The target is UPF0311 protein GCM10007304_32570, from Nocardiaceae.

Target sequence: MGVAPLSTTHVTHLSVDVGDPIDLADTPDGARRLVPIVGGRATGAVLSGLVVPGAVDTQIRRTETHTDIDAAYAILTTDGERVYVRNRGIRVASAEDTASLAEGRTVDAARVYFRGFVRLETSVPRLAWMNDRLFVARGERYPTTVEIDVFTVD

Starting minibinder sequence: GDRDREGGEGGRERRERRDREARIEDLDRRLGNLEAMVEVFKKHYKKFKKDPSSKKLLNTLLLIANSYKIELKNFLKQAAKL

In silico complex, binder last:
Amino acid sequence: MGVAPLSTTHVTHLSVDVGDPIDLADTPDGARRLVPIVGGRATGAVLSGLVVPGAVDTQIRRTETHTDIDAAYAILTTDGERVYVRNRGIRVASAEDTASLAEGRTVDAARVYFRGFVRLETSVPRLAWMNDRLFVARGERYPTTVEIDVFTVD
Amino acid sequence: GDRDREGGEGGRERRERRDREARIEDLDRRLGNLEAMVEVFKKHYKKFKKDPSSKKLLNTLLLIANSYKIELKNFLKQAAKL
């Protein structure tokens, strides 16, 4: 008899298209890098549609192995509904793999810890339950995309 | 030692082939995105025809059109690398 595990339910898969990073080097909050979000798709029973381009993932290289991720963007659903996404997380890997990812190369996802806390917010009544839930994400970085599965914490 | 001529040239050719295949797969994915954008656009255009004064529907069409423009530009950039 142990503590019941937290339950999660899959909400959507986000295939986020990213552009060439803009390196800002050392800033007071750390070595900063902006990764443009240039489009993509959401695919899922709960949330499907398009990733609205024009946003940015504001990354901070905290150490040689640790990158902070902070992206805010919108999804336009297939029904024309608008959903705000904020994904704040960490990407942790060896120094070699972290450098490879920064240069846009593929690294085996099993060697990379890429997790985030996600907020989904909307004024749309059928999706308003999202405003009162916590979400988590598992991510994988590829040369031109970030593949993200989003789960509600039940 | 002796450098393996087949291994050296064969290795470069296999890497180049894998790189081209990966670029084609990326283009296939991008084509799928363009197709999805057209379908979403058509859906909302049908609604717009019934309510052409709707600023919300017009804004939705403009968002989709801008997304399409950006995706097409990126498709062409990637295609040029083949």

All structures and binding outcomes described here are computed, not measured in a laboratory.

## Variant 1

M37->I + L63->Y alters binder residues that rest against target L50 and L76, respectively. With both applied, predicted binding is reduced relative to the reference, meaning the best design so far, here the starting one. No reliable pose emerges to show which substitution is responsible.

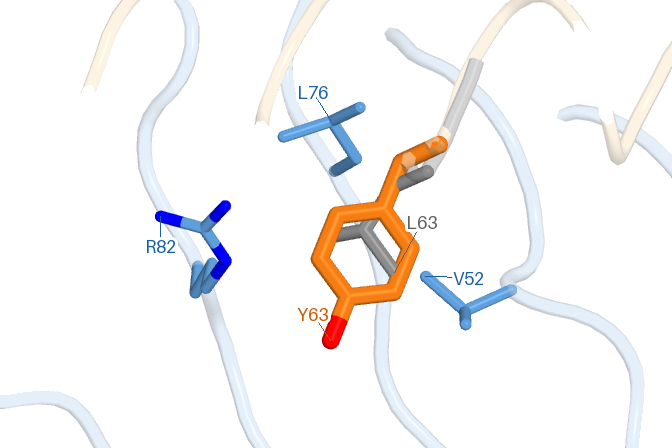
L63->Y near target V52, L76 and R82, with the old side chain gray, the new one orange and target residues blue. Here and below, any dashes link polar atoms that lie close in one sampled model; the text goes by what most predictions agree on, which may be fewer bonds.

## Variant 2

I64->G removes a binder side chain lying against target L50 and L76. What this does to modelled binding is weaken it. The pose is uncertain, but glycine probably sacrifices both hydrophobic contact and helix stability.

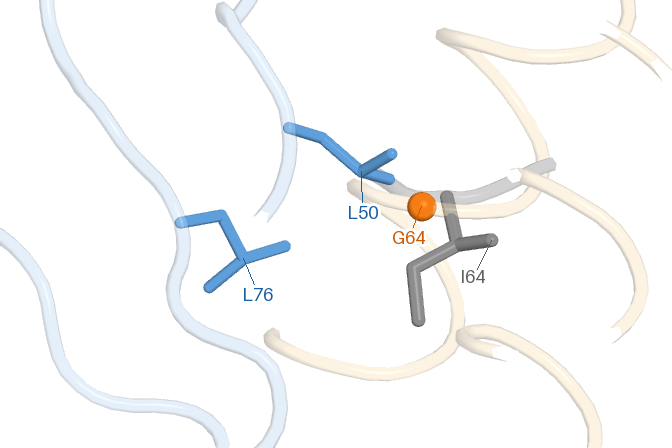
I64->G near target L50 and L76.

## Variant 3

H44->N replaces a histidine that touches target D79 and hydrogen-bonds to the target backbone at T78 and G80. If it is introduced, the predicted verdict is a large improvement, and this variant becomes the reference. N44 keeps the T78 bond, while binder V40 gains contact with target L50 and T78, and binder K47 bonds to the D79 backbone. The smaller amide may let the first helix settle closer.

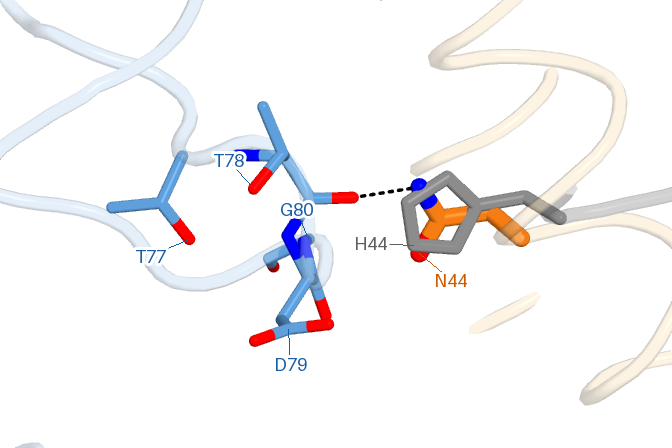
H44->N near target T78, D79 and G80.

## Variant 4

In R29->M + K77->R, the original arginine forms a salt bridge with target D17, and the lysine grazes target D20. The result is expected to be a looser binder than the reference. M29 meets target T145, and R77 finds no lasting partner. The lost charge pair is a plausible cause, though neither substitution is isolated.

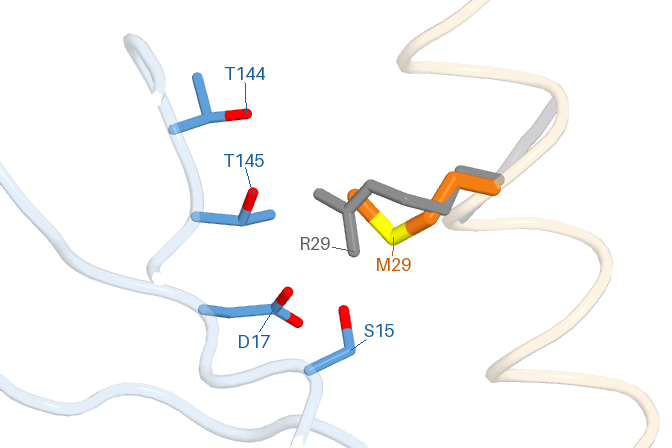
R29->M near target D17, T144 and T145.

## Variant 5

R29->T + K43->R changes the binder's salt-bridge partners for target D17 and D79, respectively. This variant is predicted to perform worse than the reference. R43 preserves its bridge and reaches target T78, but T29 disengages and binder D26 loses its hydrogen bond to target T144. Suspicion again falls on position 29, without proof.

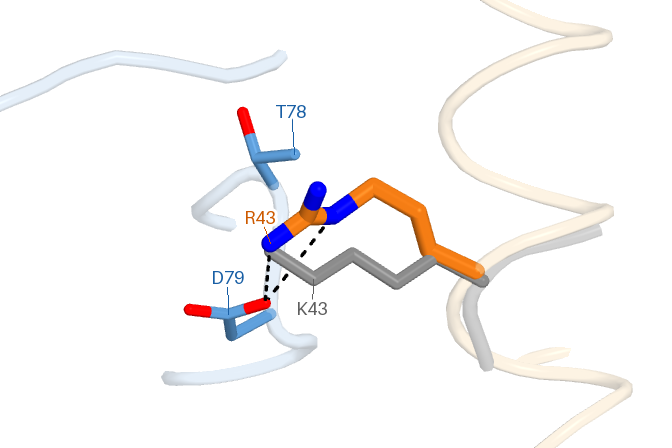
K43->R near target T78 and D79.

## Variant 6

G32->P + V40->M replaces a glycine that brushes target R41 and a valine seated on target L50 and T78. Computed affinity declines from the reference. M40 extends to target L76, yet binder D26, R29 and A36 lose contacts. Proline may distort this stretch of helix, although methionine's bulk could also contribute.

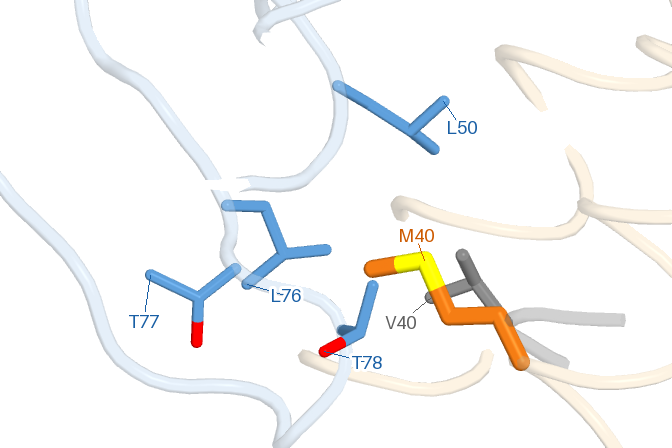
V40->M near target L50, L76 and T78.

## Variant 7

E9->R + V40->I changes a glutamate with no stable target contact and the same valine on target L50 and T78. With both applied, predicted binding is enhanced, and the pair is carried forward. R9 remains unengaged, while I40 keeps valine's partners. Isoleucine may fill the site more fully while retaining a branched shape, but an effect of the charge reversal cannot be excluded.

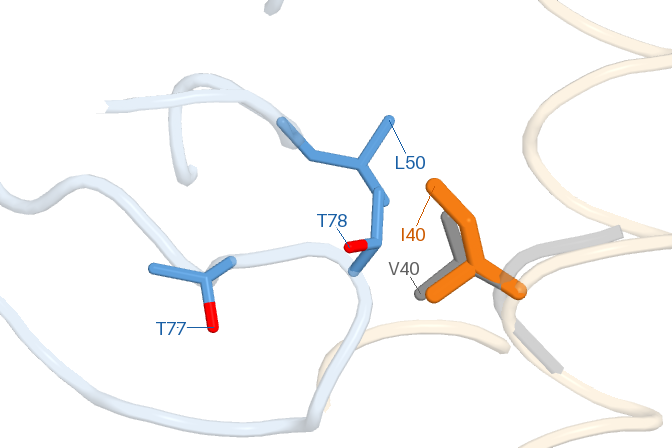
V40->I near target L50 and T78.

## Variant 8

K56->R exchanges a binder lysine lying against the likewise positive target R82. What this does to modelled binding is leave it about as is, so the reference stands. Arginine retains both the contact and the charge, which probably explains the similarity.

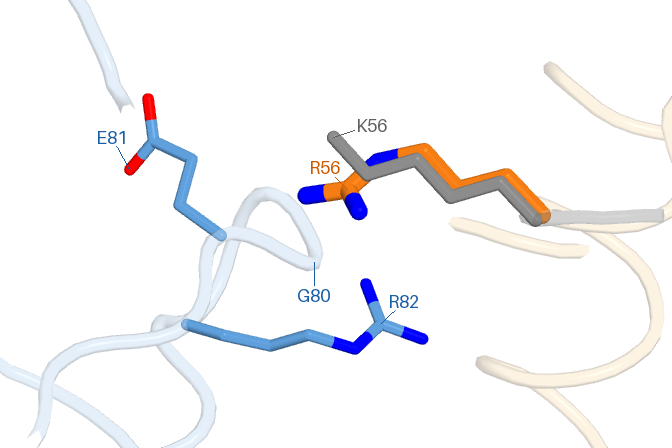
K56->R near target G80, E81 and R82.

## Variant 9

K56->R + T60->Q repeats that exchange beside target R82 and replaces a threonine that touches target L76 and hydrogen-bonds to R82. If both are introduced, the predicted verdict is severe impairment. No dependable pose is obtained. Since K56->R alone is about neutral, glutamine is implicated, perhaps because its long polar side chain fits poorly.

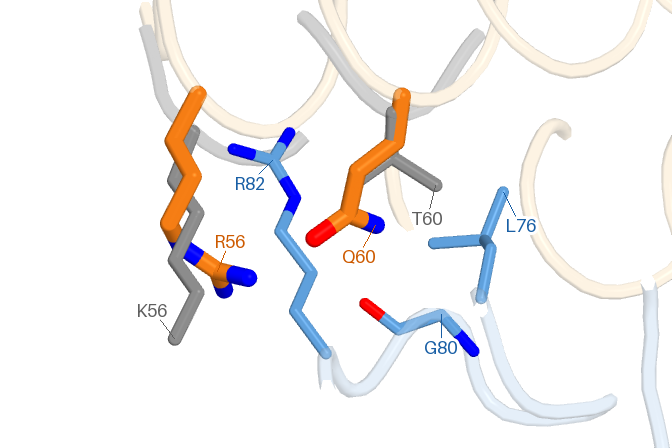
K56->R + T60->Q near target L76, G80 and R82.

## Variant 10

N33->Q + S67->N enlarges an asparagine resting on target R41 and a serine skimming target P53. The result is expected to be a far looser binder than the reference. Q33 hydrogen-bonds to target D17, and N67 to the target V51 backbone while touching P53. Binder K56 no longer packs against target R82, but these changes do not readily explain so large a decline.

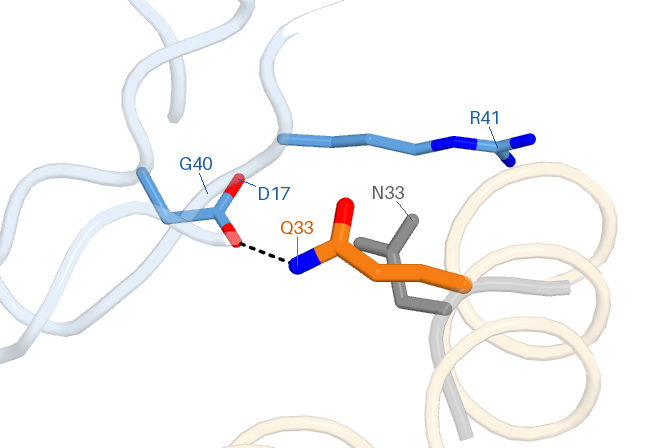
N33->Q near target D17, G40 and R41.

## Variant 11

E71->S removes a binder carboxylate close to that of target D17. This variant is predicted to perform better than the reference and takes its place. S71 hydrogen-bonds to the target V38 backbone, and binder R23 and D26 gain contact with target P143, although binder R29 loses its D17 bridge. Relief of repulsion and the new bond probably outweigh the losses.

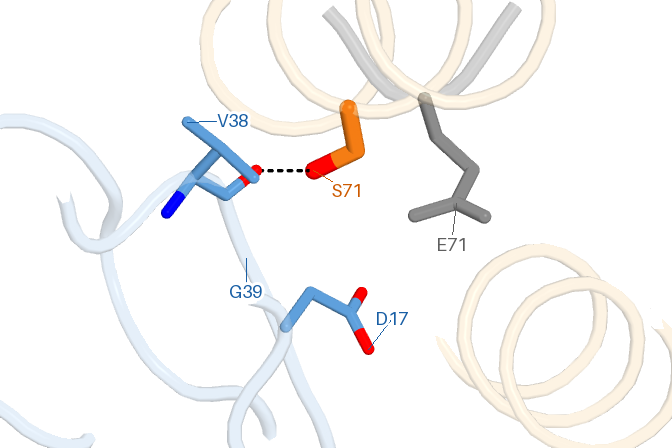
E71->S near target D17, V38 and G39.

## Variant 12

E25->K + G32->E replaces a glutamate without a stable target partner and the glycine at the edge of target R41. Computed affinity shows no real departure from the reference, which is retained. K25 stays unengaged and E32 only grazes R41, so the opposite charges apparently yield no useful salt bridge.

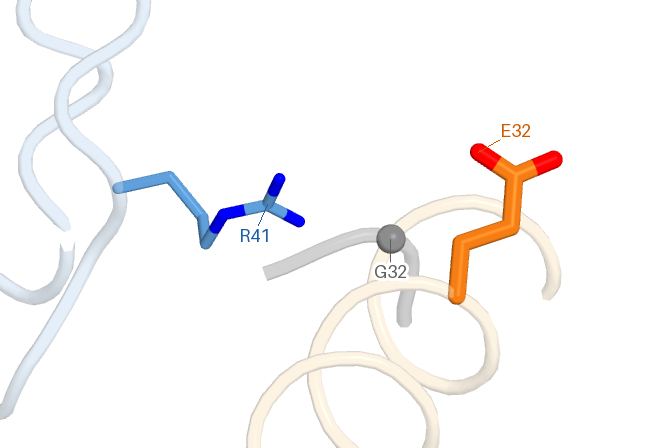
G32->E near target R41.

## Variant 13

R30->Y replaces an arginine that lies against target D17, T144 and T145 and hydrogen-bonds to T144 and the target V18 backbone. With it applied, predicted binding is reduced. Y30 makes only glancing contact with D17 and T144. The rigid ring seemingly cannot reproduce arginine's spread of hydrogen-bond donors.

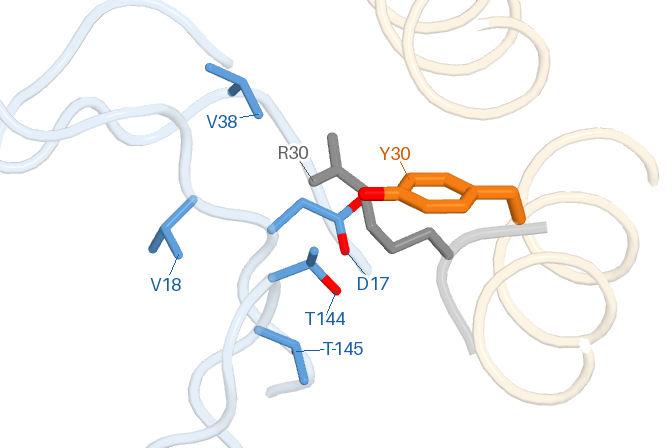
R30->Y near target D17, V18, T144 and T145.

## Variant 14

K42->V + T60->I changes a lysine with no lasting target contact and a threonine that now only skims target L76, G80 and R82. What the pair does to modelled binding is strengthen it, making this the reference. V42 has no steady partner, while I60 settles against G80. A branched, nonpolar side chain may suit this site better than glutamine does, though V42 could share the credit.

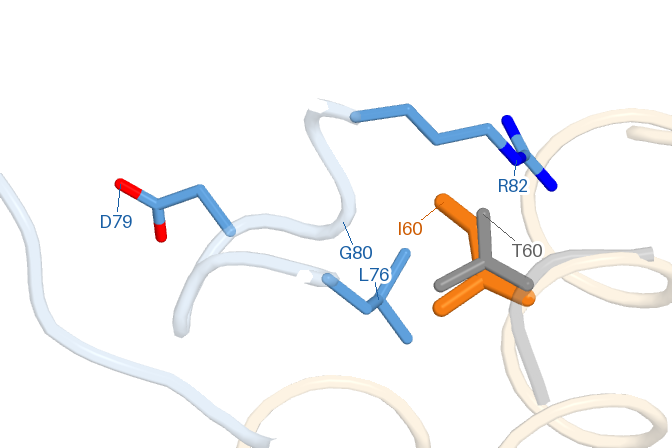
T60->I near target L76, G80 and R82.

## Variant 15

D26->S shortens an aspartate that touches target P143 and hydrogen-bonds to the backbones and side chains of target T144 and T145. If it is introduced, the predicted verdict is essentially no change, and the reference keeps D26. Serine bonds to the same partners, suggesting that hydrogen bonding matters more here than charge.

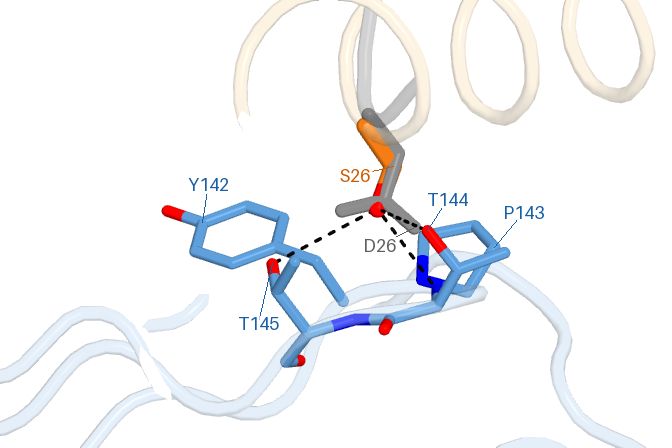
D26->S near target P143, T144 and T145.

## Variant 16

N33->L + N44->L removes binder amides that hydrogen-bond to target S15 and D17 and to the target T78 backbone, respectively. The result is expected to be a far looser binder than the reference. L33 touches target G40 and L44 touches target D79. Leucine's side chain cannot hydrogen-bond, which probably explains the decline, though each position's share is unknown.

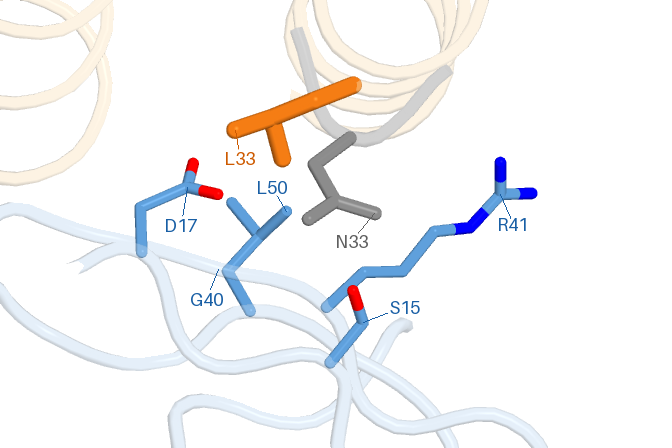
N33->L near target S15, D17, G40 and R41.

## The resulting design

The best design overall is variant 14, which carries E9->R + V40->I + K42->V + H44->N + T60->I + E71->S. It is predicted to bind far better than the starting design, with a confidently modelled interface.

Final sequence: GDRDREGGRGGRERRERRDREARIEDLDRRLGNLEAMVEIFVKNYKKFKKDPSSKKLLNILLLIANSYKISLKNFLKQAAKL

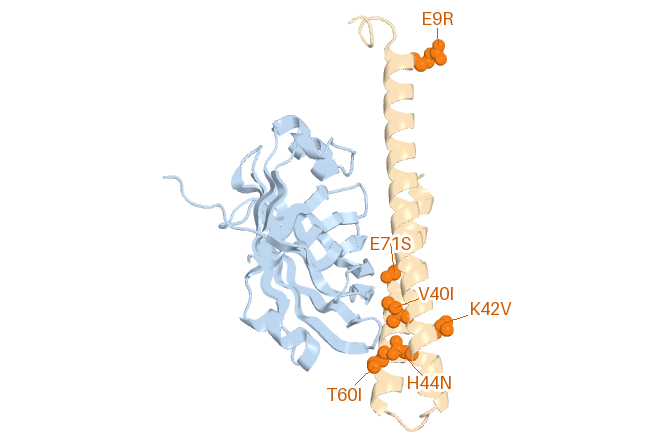
The final complex, with the target pale blue, the binder pale orange and side chains that differ from the start as orange spheres.

## What the target favors

The predictions favor hydrophobic binder residues M37, I40, L63 and I64 over target L50 and L76, with I60 against target G80 and I70 on target V38 and P53. Isoleucine appears to suit positions 40 and 60, although each arrives with a second substitution.

Around this patch, they favor well-placed polar groups. Binder N44 and S71 reach the target backbone at T78 and V38, and binder N33 bonds to target S15 and D17. Binder R30 spans target V18 and T144, while either aspartate or serine at position 26 serves target T144 and T145. Positive binder residues meet target acids: R29 pairs with E147, K43 and K47 with D79, and K77 and K81 with D20.

The predictions disfavor glutamate at binder position 71, glycine at 64, tyrosine at 30 and probably glutamine at 60. Paired substitutions also caution against removing R29, placing proline at 32, enlarging N33 and S67 together, or trading the amides at 33 and 44 for leucines.